# Mutating an antibody Fv against an acyl carrier protein

The target is an acyl carrier protein from Actinomycetes.

Target sequence: MTPQKARELAALSLEMVAPNIDTARVGWDADLREDLGLDSLDFLSFVEGLSDESGLRIEEDDYPELFTLNGCVAYLTRQA

Starting Fv, numbered sequentially along each chain: VH: QVQLQESGPGLVAPSQSLSITCTVSGFSLTDYGVNWVRQPPGKGLEWLGMIFAGGNTNYNSALKSRLSISKDNSKSQVFLKMNSLHTDDTARYYCARGLNSALAYWGQGTTLTVSS VL: DIVLTQSPASLSASVGETVTITCRASGNIIKFLAWYQQKQGKSPQLLVYSASNLADGVPSRFSGSGSGTQYSLKINSLQPEDFGSYYCQHSWDLPRTFGGGTKLEIK

Predicted complex (target, then binder):
């Protein structure tokens, strides 16, 4: 998908799991769990949302790229 | 460049309170969390707790009744407070910031000695 | 709390040998495990994140592996600068915890 669509999808998926986080103000290189406070179940729900909306099968070995919104954008853009 | 530096009192008497400051640069405390870790002399690393970008905290279960982490975003400072000090609290105290769900950036640490 | 059990607690090896350090978690941490090296008198340094990803600047003779509750750090062709202490740490649940550490000493 395009980088713009990837950014929109990543932001939407985060907002669905953590509605208190404003993706217009948050650091997109911040770690969703270590910096932004998602717990383990929140992170898994976020990945599930990315998988559902993108149609991609996301494996545990992919998770390190998905720790940040910018990592998610790179992942989604590359999977085109 | 990301930097963290700890400063503290060095020597404190038992039953007193500890306050250690972590001063950060190269990143904003509104975007990144900070962790505290200690290491008693000759012993392993012990995670003490953290403060998230949004200000929420989490603490080591065994120490949680004595610990408080706070911050001042405008001064780029994170504060570790510990009450009711024991000689076992003698350790080197580090602050650290994450990258990739791991602690990638560490301060030099500051030594606290608890002794009468 | 998730407990990490590191073994061995200490290890002696010669330059050029291959060593393996293990870390067992009391619950599934699904590869949310980091390895740190600490040289005497220095701050810890990140070696591996997410079980198998090398941090920037870490030599390729280091490798991490594992899943579920069983994890390993392997050092191929041990160099003089590799001796020191090694720690695993999980980042799955709160609180975070470290393993007890492994001292790697040169014979």
């Amino acid at each position: 998908m395009t980088p713009q669509k990837a950014r929109e999808l990543a932001a939407l998926s985060l907002e669905m799991v953590a509605p208190n986080i404003d993706t217009a103000r948050v650091g997109w290189d911040a770690d969703l769990r270590e910096d932004l406070g998602l717990d383990s179940l929140d992170f898994l729900s976020f990945v599930e949302g990315l998988s559902d909306e993108s149609g991609l099968r996301i494996e545990e070995d992919d998770y390190p790229e998905l720790f940040t919104l910018n990592g998610c954008v790179a992942y989604l853009t590359r999977q085109a | 460049q990301v930097q963290l530096q700890e400063s503290g009192p060095g020597l404190v008497a038992p039953s007193q309170s500890l306050s250690i400051t972590c001063t950060v640069s190269g990143f904003s405390l509104t975007d990144y969390g900070v962790n505290w870790v200690r290491q008693p002399p000759g012993k392993g690393l012990e995670w003490l707790g953290m403060i998230f970008a949004g200000g929420n905290t989490n603490y080591n279960s065994a120490l949680k009744s004595r610990l408080s982490i706070s911050k001042d975003n405008s001064k780029s400072q994170v504060f570790l407070k510990m009450n009711s000090l024991h000689t076992d609290d003698t350790a080197r105290y580090y602050c650290a910031r994450g990258l990739n769900s791991a602690l990638a950036y560490w301060g030099q640490g500051t030594t606290l000695t608890v002794s009468s | 709390d998730i407990v990490l059990t590191q073994s061995p607690a200490s290890l002696s090896a010669s330059v050029g040998e291959t060593v393996t350090i293990t870390c067992r978690a009391s619950g599934n941490i699904i590869k949310f495990l980091a390895w740190y090296q600490q040289k005497q008198g220095k701050s810890p340094q990140l070696l591996v994140y997410s079980a198998s990803n090398l941090a920037d600047g870490v030599p390729s003779r280091f490798s991490g592996s594992g899943s579920g509750t069983q994890y390993s750090l392997k050092i191929n062709s041990l160099q003089p600068e590799d001796f020191g202490s090694y720690y695993c740490q999980h980042s799955w649940d709160l609180p975070r915890t470290f393993g007890g550490g492994t001292k790697l000493e040169i014979k």

All structures and outcomes here are computed predictions that no experiment has confirmed.

## Trial 1: heavy p.Gly33Ile, light p.Phe32Met/p.Trp92Leu

The starting design is the first template, the best design so far. Heavy Gly33 hydrogen-bonds through its backbone to target Asp35. Light Phe32 rests against target Arg33, Phe43, Tyr63 and Phe67, while light Trp92 touches Arg33, Ser40 and Leu44. Could you tell me whether these mutations improve predicted affinity?

Prediction: No, affinity drops sharply, and the complex cannot be modelled reliably. Crowding at the glycine or the loss of the aromatic rings could be responsible.

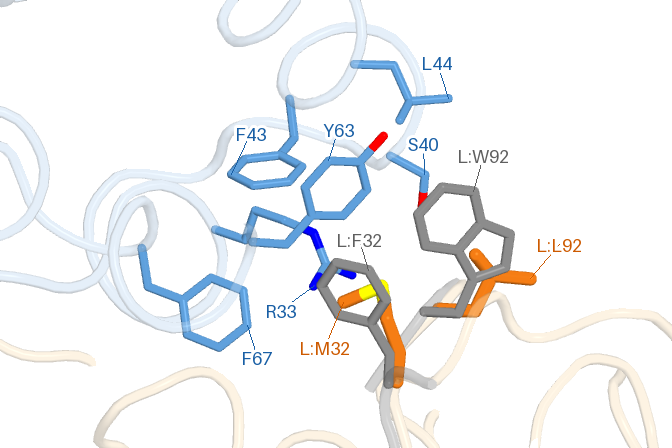
Light p.Phe32Met/p.Trp92Leu laid onto the template's pose near target Arg33, Phe43 and Leu44, with old side chains gray, new ones orange and target residues blue. Throughout, dashed lines are the polar contacts of just the one model drawn; the text follows the consensus of the predictions, so the two can differ.

## Trial 2: heavy p.Tyr32Trp/p.Phe52Met/p.Ser101Pro

Heavy Tyr32 lies against target Ala30 and Asp35, and heavy Phe52 against Glu34, Asp35 and Gly37. Heavy Ser101 hydrogen-bonds to target Asp31 and touches Phe67. Is the Fv a worse binder in the model after these mutations?

Prediction: Yes, it binds far worse, with no dependable pose. Proline lacks serine's hydroxyl and backbone NH, but any of the mutations may contribute.

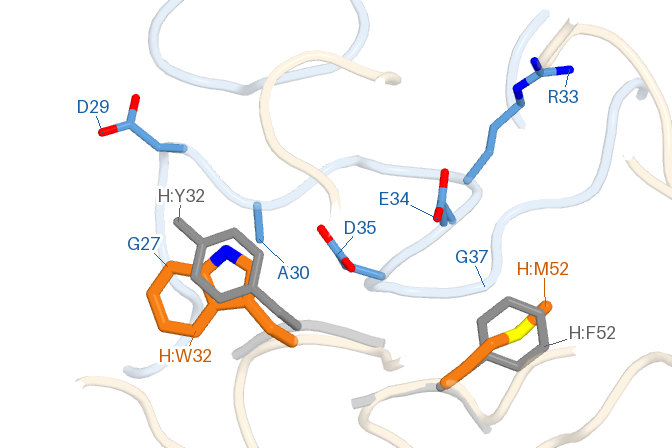
Heavy p.Tyr32Trp/p.Phe52Met near target Ala30, Glu34, Asp35 and Gly37.

## Trial 3: heavy p.Tyr32Trp

Heavy Tyr32, the CDR-H1 residue against target Ala30 and Asp35, now changes alone. Does tryptophan undermine what the template does well?

Prediction: Yes, it undermines it badly. Tryptophan keeps both contacts and reaches target Asp29, while heavy Ser101 gains a hydrogen bond to target Arg33. These contacts do not explain the loss, though the larger ring may fit poorly.

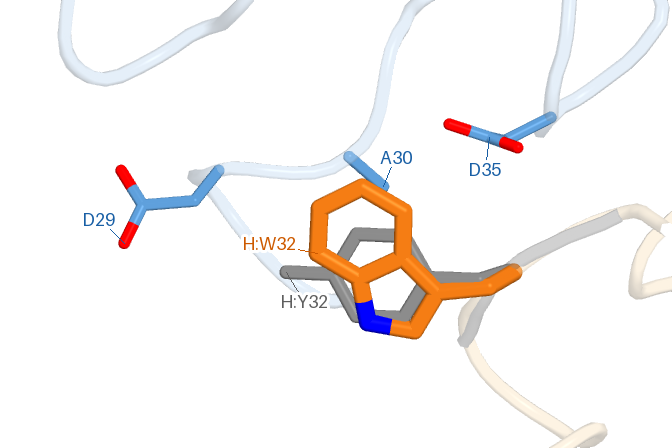
Heavy p.Tyr32Trp beside target Asp29, Ala30 and Asp35.

## Trial 4: heavy p.Tyr32Leu, light p.Lys31Asn/p.Ser91Tyr

Heavy Tyr32 touches target Ala30 and Asp35, light Lys31 forms a salt bridge with target Asp61, and the backbone of light Ser91 hydrogen-bonds to target Arg33. Quick check: gain, loss or wash?

Prediction: A large loss, leaving the binding geometry uncertain. Asparagine cannot form the salt bridge and tyrosine may crowd light position 91, but the effects cannot be separated.

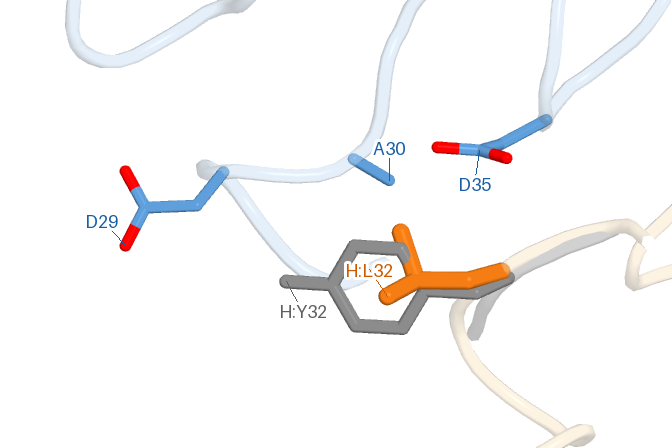
Heavy p.Tyr32Leu beside target Asp29, Ala30 and Asp35.

## Trial 5: heavy p.Phe52Thr, light p.Ile30Met/p.Trp92Leu

Heavy Phe52 covers target Glu34, Asp35 and Gly37, and light Ile30 meets target Tyr63. Light Trp92 lies against target Ser40 and Leu44, with backbone hydrogen bonds to Arg33 and Ser40. In which direction do these mutations push modelled binding?

Prediction: Downward. Heavy Thr52 only grazes the target, and light Met30 meets target Leu44 instead of Tyr63. Light Leu92 loses target Leu44 and the hydrogen bond to Ser40. Smaller replacements for the two rings probably cover the surface less well, though no mutation is isolated.

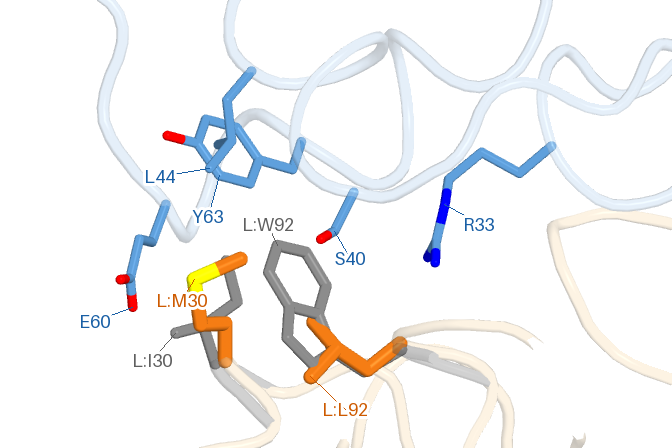
Light p.Ile30Met/p.Trp92Leu near target Ser40, Leu44 and Tyr63.

## Trial 6: heavy p.Ser101Tyr

Heavy Ser101, in CDR-H3, hydrogen-bonds to target Asp31 through both backbone and side chain, and touches Phe67. Would you tell me whether tyrosine improves predicted affinity?

Prediction: No, affinity drops steeply, and no trustworthy pose emerges. Tyrosine also has a hydroxyl, but its ring probably holds that group too far out to replace serine's.

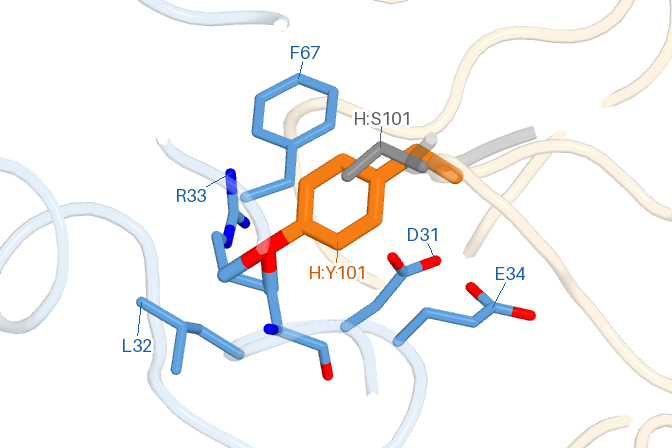
Heavy p.Ser101Tyr near target Asp31, Arg33 and Phe67.

## Trial 7: light p.Ser91Trp

Light Ser91, in CDR-L3, holds target Arg33 through a backbone hydrogen bond. Does the Fv bind worse in the model with tryptophan here?

Prediction: Yes, it binds worse. The bond survives and the ring meets target Glu34, but light Ile30 loses target Tyr63 and light Asp93 loses its hydrogen bond to target Ser40. The bulk seems to displace neighboring contacts.

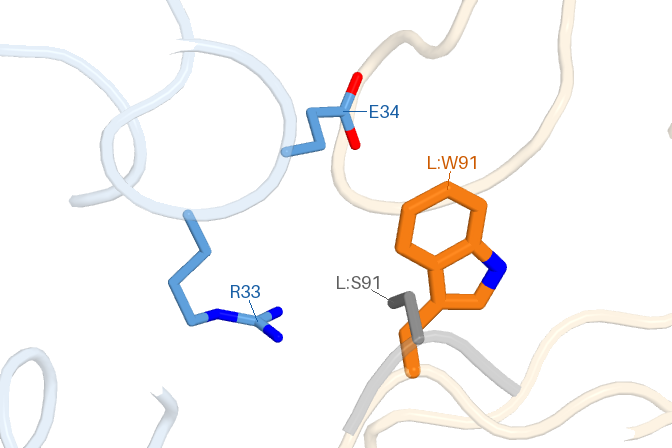
Light p.Ser91Trp beside target Arg33 and Glu34.

## Trial 8: light p.Arg96Lys

Light Arg96 forms a salt bridge with target Glu34 while sitting near the positive charge of target Arg33. Does lysine undermine the template's interface?

Prediction: No, it builds on it, and this variant becomes the template. Lysine keeps the salt bridge without the close approach to target Arg33, which now also rests against light Trp92. Its smaller charged group probably preserves the attraction while easing repulsion.

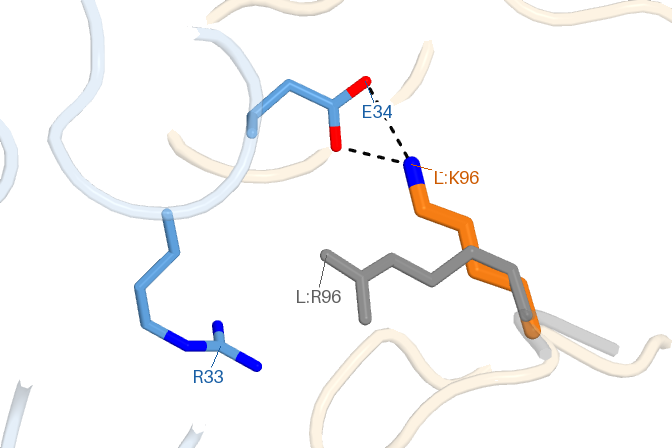
Light p.Arg96Lys beside target Arg33 and Glu34.

## Trial 9: heavy p.Ala53Phe

Heavy Ala53, in CDR-H2, makes a backbone-to-backbone hydrogen bond with target Asp35. Is phenylalanine a gain, a loss or a wash?

Prediction: A loss. The bond remains, and the ring adds contacts with target Ile21, Asp35 and Leu36. Nothing in these contacts explains the decline, so extra packing alone is a poor guide.

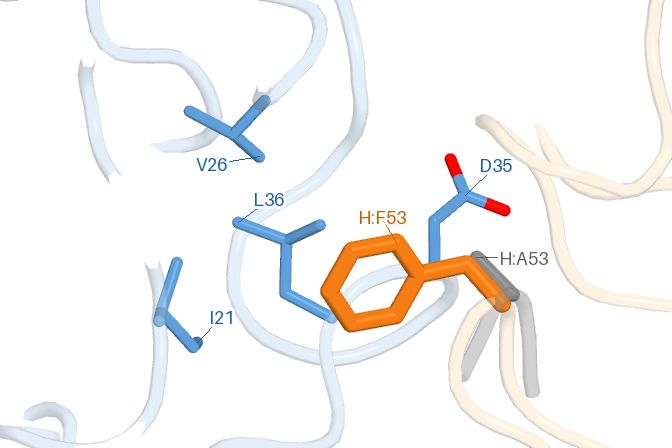
Heavy p.Ala53Phe near target Ile21, Asp35 and Leu36.

## Trial 10: heavy p.Tyr32Phe, light p.Ile30Glu/p.Lys96Arg

In the current template, heavy Tyr32 touches target Asp35, light Ile30 touches target Glu60 and Tyr63, and light Lys96 pairs with target Glu34. Which way do these mutations push modelled binding?

Prediction: Nowhere; it stays about level, and the template is kept. Heavy Phe32 reaches target Asp29 and Ala30 as well, and light Lys31 gains a salt bridge to target Glu60. However, light Glu30 and Arg96 sit near like charges, target Glu60 and Arg33 respectively, and light Trp92 loses its hold on Arg33. Gains and losses may cancel.

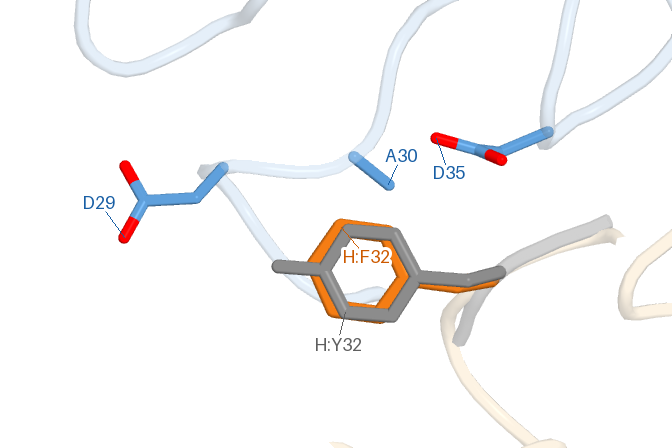
Heavy p.Tyr32Phe beside target Asp29, Ala30 and Asp35.

## Trial 11: heavy p.Gly33Val

Heavy Gly33 has no side chain and hydrogen-bonds to target Asp35 through its backbone. Could you say whether valine improves predicted affinity?

Prediction: No, affinity drops greatly, and the model finds no convincing pose. A branched side chain probably blocks the backbone's close approach, which would also fit the isoleucine variant in trial 1.

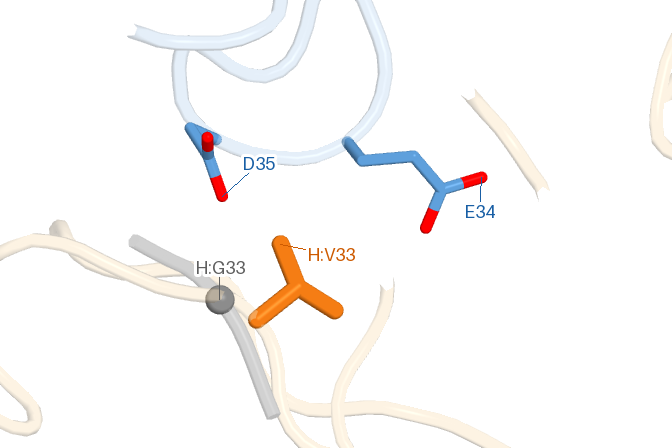
Heavy p.Gly33Val beside target Glu34 and Asp35.

## Trial 12: heavy p.Leu103Phe

Heavy Leu103, in CDR-H3, only brushes target Glu34. Is the phenylalanine variant a worse binder in the model than the template?

Prediction: Yes, it binds worse. The ring gets no better hold on target Glu34, heavy Met50 loses its contact with that residue, and light Trp92 no longer rests against target Arg33. The added volume may disturb the surrounding loops.

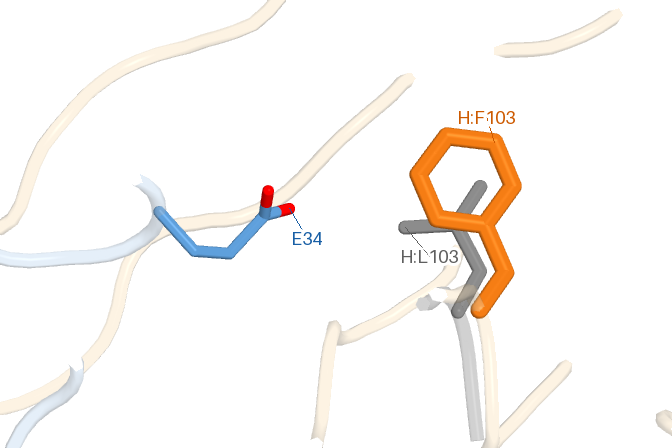
Heavy p.Leu103Phe near target Glu34.

## Trial 13: heavy p.Asn35Asp

Heavy Asn35 hydrogen-bonds to target Glu34 in the template. Does aspartate undermine what works here?

Prediction: Yes, it undermines it. The hydrogen bond gives way to two neighboring negative charges, and heavy Met50 loses contact with target Glu34. The side chains are similar in shape, so replacing a donor with a repelling charge is the likely cause.

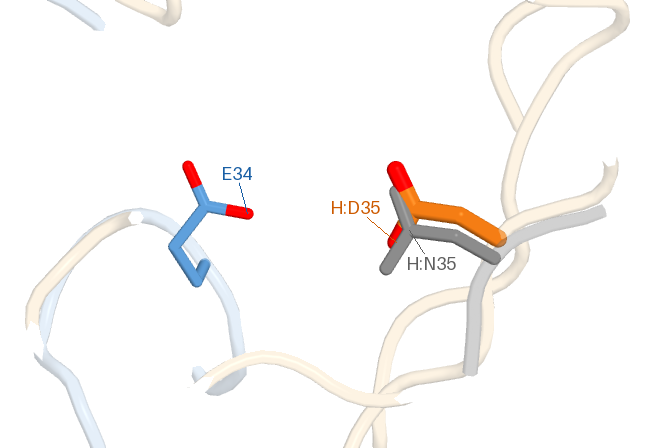
Heavy p.Asn35Asp beside target Glu34.

## Trial 14: heavy p.Ser101Trp

Heavy Ser101 still hydrogen-bonds to target Asp31 and touches Phe67. Quick check on tryptophan: gain, loss or wash?

Prediction: A large loss. The ring lies against target Asp31, Arg33, Phe43 and Phe67, but the hydrogen bonds to Asp31 vanish, and light Phe32 loses target Arg33. As with tyrosine, bulk appears to be a poor substitute for a small polar side chain.

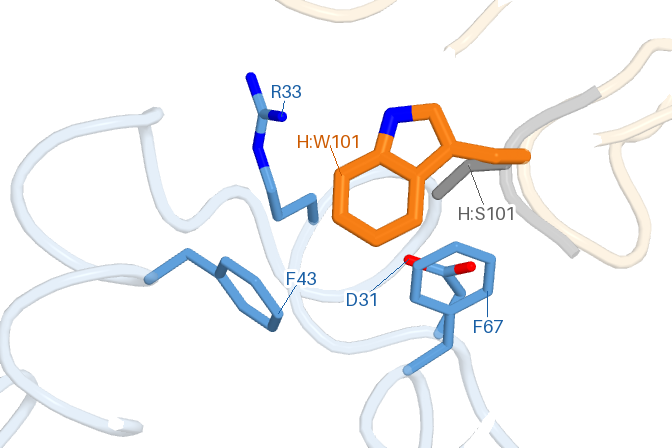
Heavy p.Ser101Trp among target Asp31, Arg33, Phe43 and Phe67.

## Trial 15: light p.Ser91Asn

Light Ser91 contributes its backbone hydrogen bond to target Arg33. In which direction does asparagine push modelled binding?

Prediction: Upward, and this variant becomes the template. Asparagine keeps that bond and adds one to target Glu34. Its amide seems long enough to reach the carboxylate without the disruption tryptophan causes.

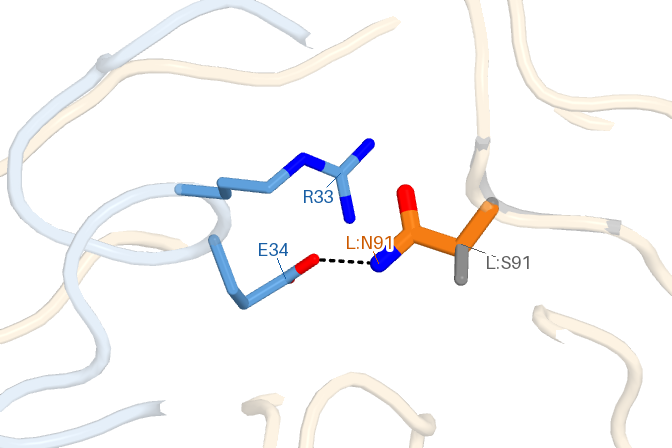
Light p.Ser91Asn beside target Arg33 and Glu34.

## Trial 16: heavy p.Asn58Arg, light p.Asp93Phe/p.Lys96Arg

Heavy Asn58 has no stable contact with the target. Light Asp93 hydrogen-bonds to target Ser40, and light Lys96 pairs with target Glu34. Would you tell me whether these mutations improve predicted affinity?

Prediction: No, affinity drops. Heavy Arg58 finds no steady partner, and light Phe93 merely skims target Ser40. Light Arg96 keeps the salt bridge but again approaches target Arg33. The lost hydrogen bond and renewed repulsion may both contribute.

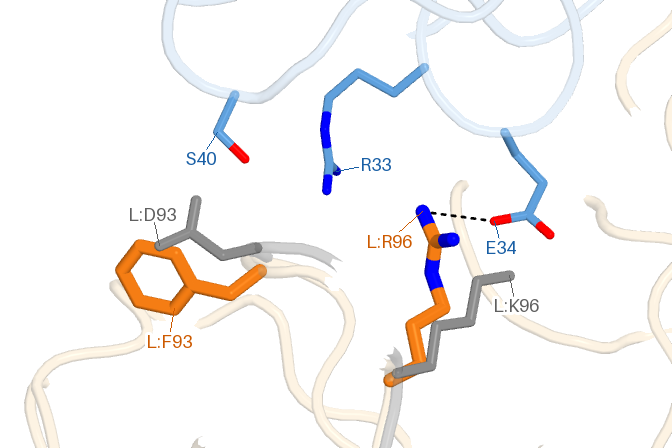
Light p.Asp93Phe/p.Lys96Arg near target Arg33, Glu34 and Ser40.

## Trial 17: heavy p.Asp31Ile/p.Leu103Val, light p.Ile30Val

Heavy Asp31 lightly touches target Gly27, Ala30, Asp35 and Leu36, and heavy Leu103 brushes target Glu34. Light Ile30 rests on target Glu60 and Tyr63. Does the Fv bind worse in the model after these mutations?

Prediction: No, it binds better, and all three mutations enter the template. Heavy Ile31 and light Val30 keep their predecessors' contacts, while heavy Val103 has no lasting one. Light Phe32 loses target Tyr63, and light Trp92 loses its hydrogen bond to target Ser40. The contacts do not explain the gain. Removing a negative charge near an acidic surface may help, but no mutation can be credited alone.

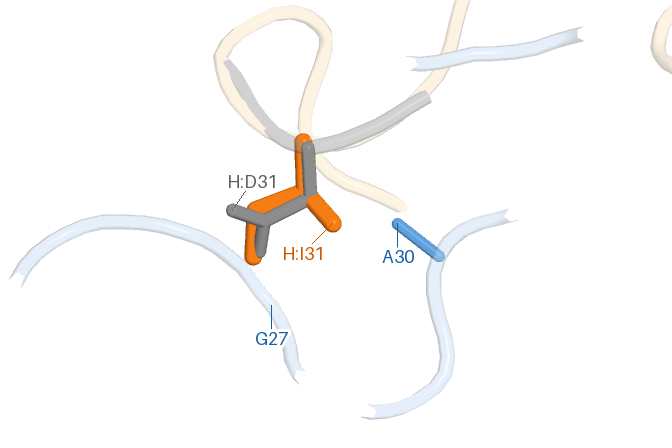
Heavy p.Asp31Ile near target Gly27 and Ala30.

## Trial 18: heavy p.Gly98Ser

Heavy Gly98, in CDR-H3, makes only glancing contact with target Glu34. Does serine undermine what the template does well?

Prediction: No, it keeps pace, and the template is unchanged. Serine hydrogen-bonds to target Glu34, but heavy Asn35 loses its own bond there. Light Phe32 regains target Tyr63 while heavy Asn100 loses target Phe67. The mutation seems to trade one set of contacts for another.

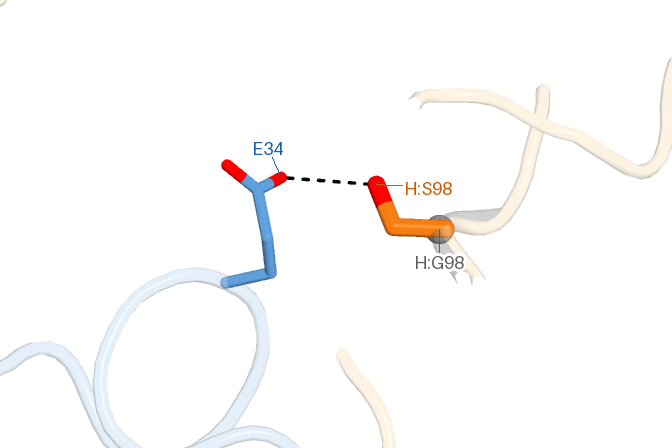
Heavy p.Gly98Ser beside target Glu34.

## The resulting design

The best design comes from trial 17 and carries heavy p.Asp31Ile/p.Leu103Val and light p.Ile30Val/p.Ser91Asn/p.Arg96Lys. It is predicted to bind far better than the start, with a confidently modelled interface.

Final sequence: VH: QVQLQESGPGLVAPSQSLSITCTVSGFSLTIYGVNWVRQPPGKGLEWLGMIFAGGNTNYNSALKSRLSISKDNSKSQVFLKMNSLHTDDTARYYCARGLNSAVAYWGQGTTLTVSS VL: DIVLTQSPASLSASVGETVTITCRASGNIVKFLAWYQQKQGKSPQLLVYSASNLADGVPSRFSGSGSGTQYSLKINSLQPEDFGSYYCQHNWDLPKTFGGGTKLEIK

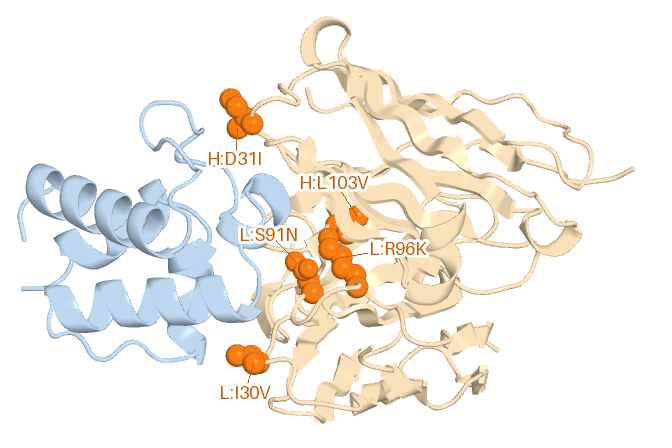
The whole final complex, with the target pale blue, the binder pale orange and side chains that differ from the start as orange spheres.

## What the predictions favor against this target

The interface centers on target Arg33, Glu34 and Asp35. Around Glu34, the predictions favor neutral hydrogen-bond donors at heavy Asn35 and light Asn91, plus lysine at light 96, which supplies a salt bridge with less apparent repulsion from target Arg33 than arginine.

They favor small residues where the backbone binds: heavy Gly33 and Ala53 at target Asp35, and heavy Ser101 at target Asp31. The best design also keeps aromatic rings at heavy 32 and 52 over target Asp35 and at light 32 and 92 around target Arg33. Light Lys31 pairs with target Asp61, and light Asp93 hydrogen-bonds to target Ser40. Support for most of these rings and both polar contacts is less direct, since they change only alongside other mutations.

The predictions disfavor a negative charge at heavy 35, branching at heavy 33, tryptophan at heavy 32, and large rings at heavy 53, 101 and 103 or light 91, even when those rings add contacts.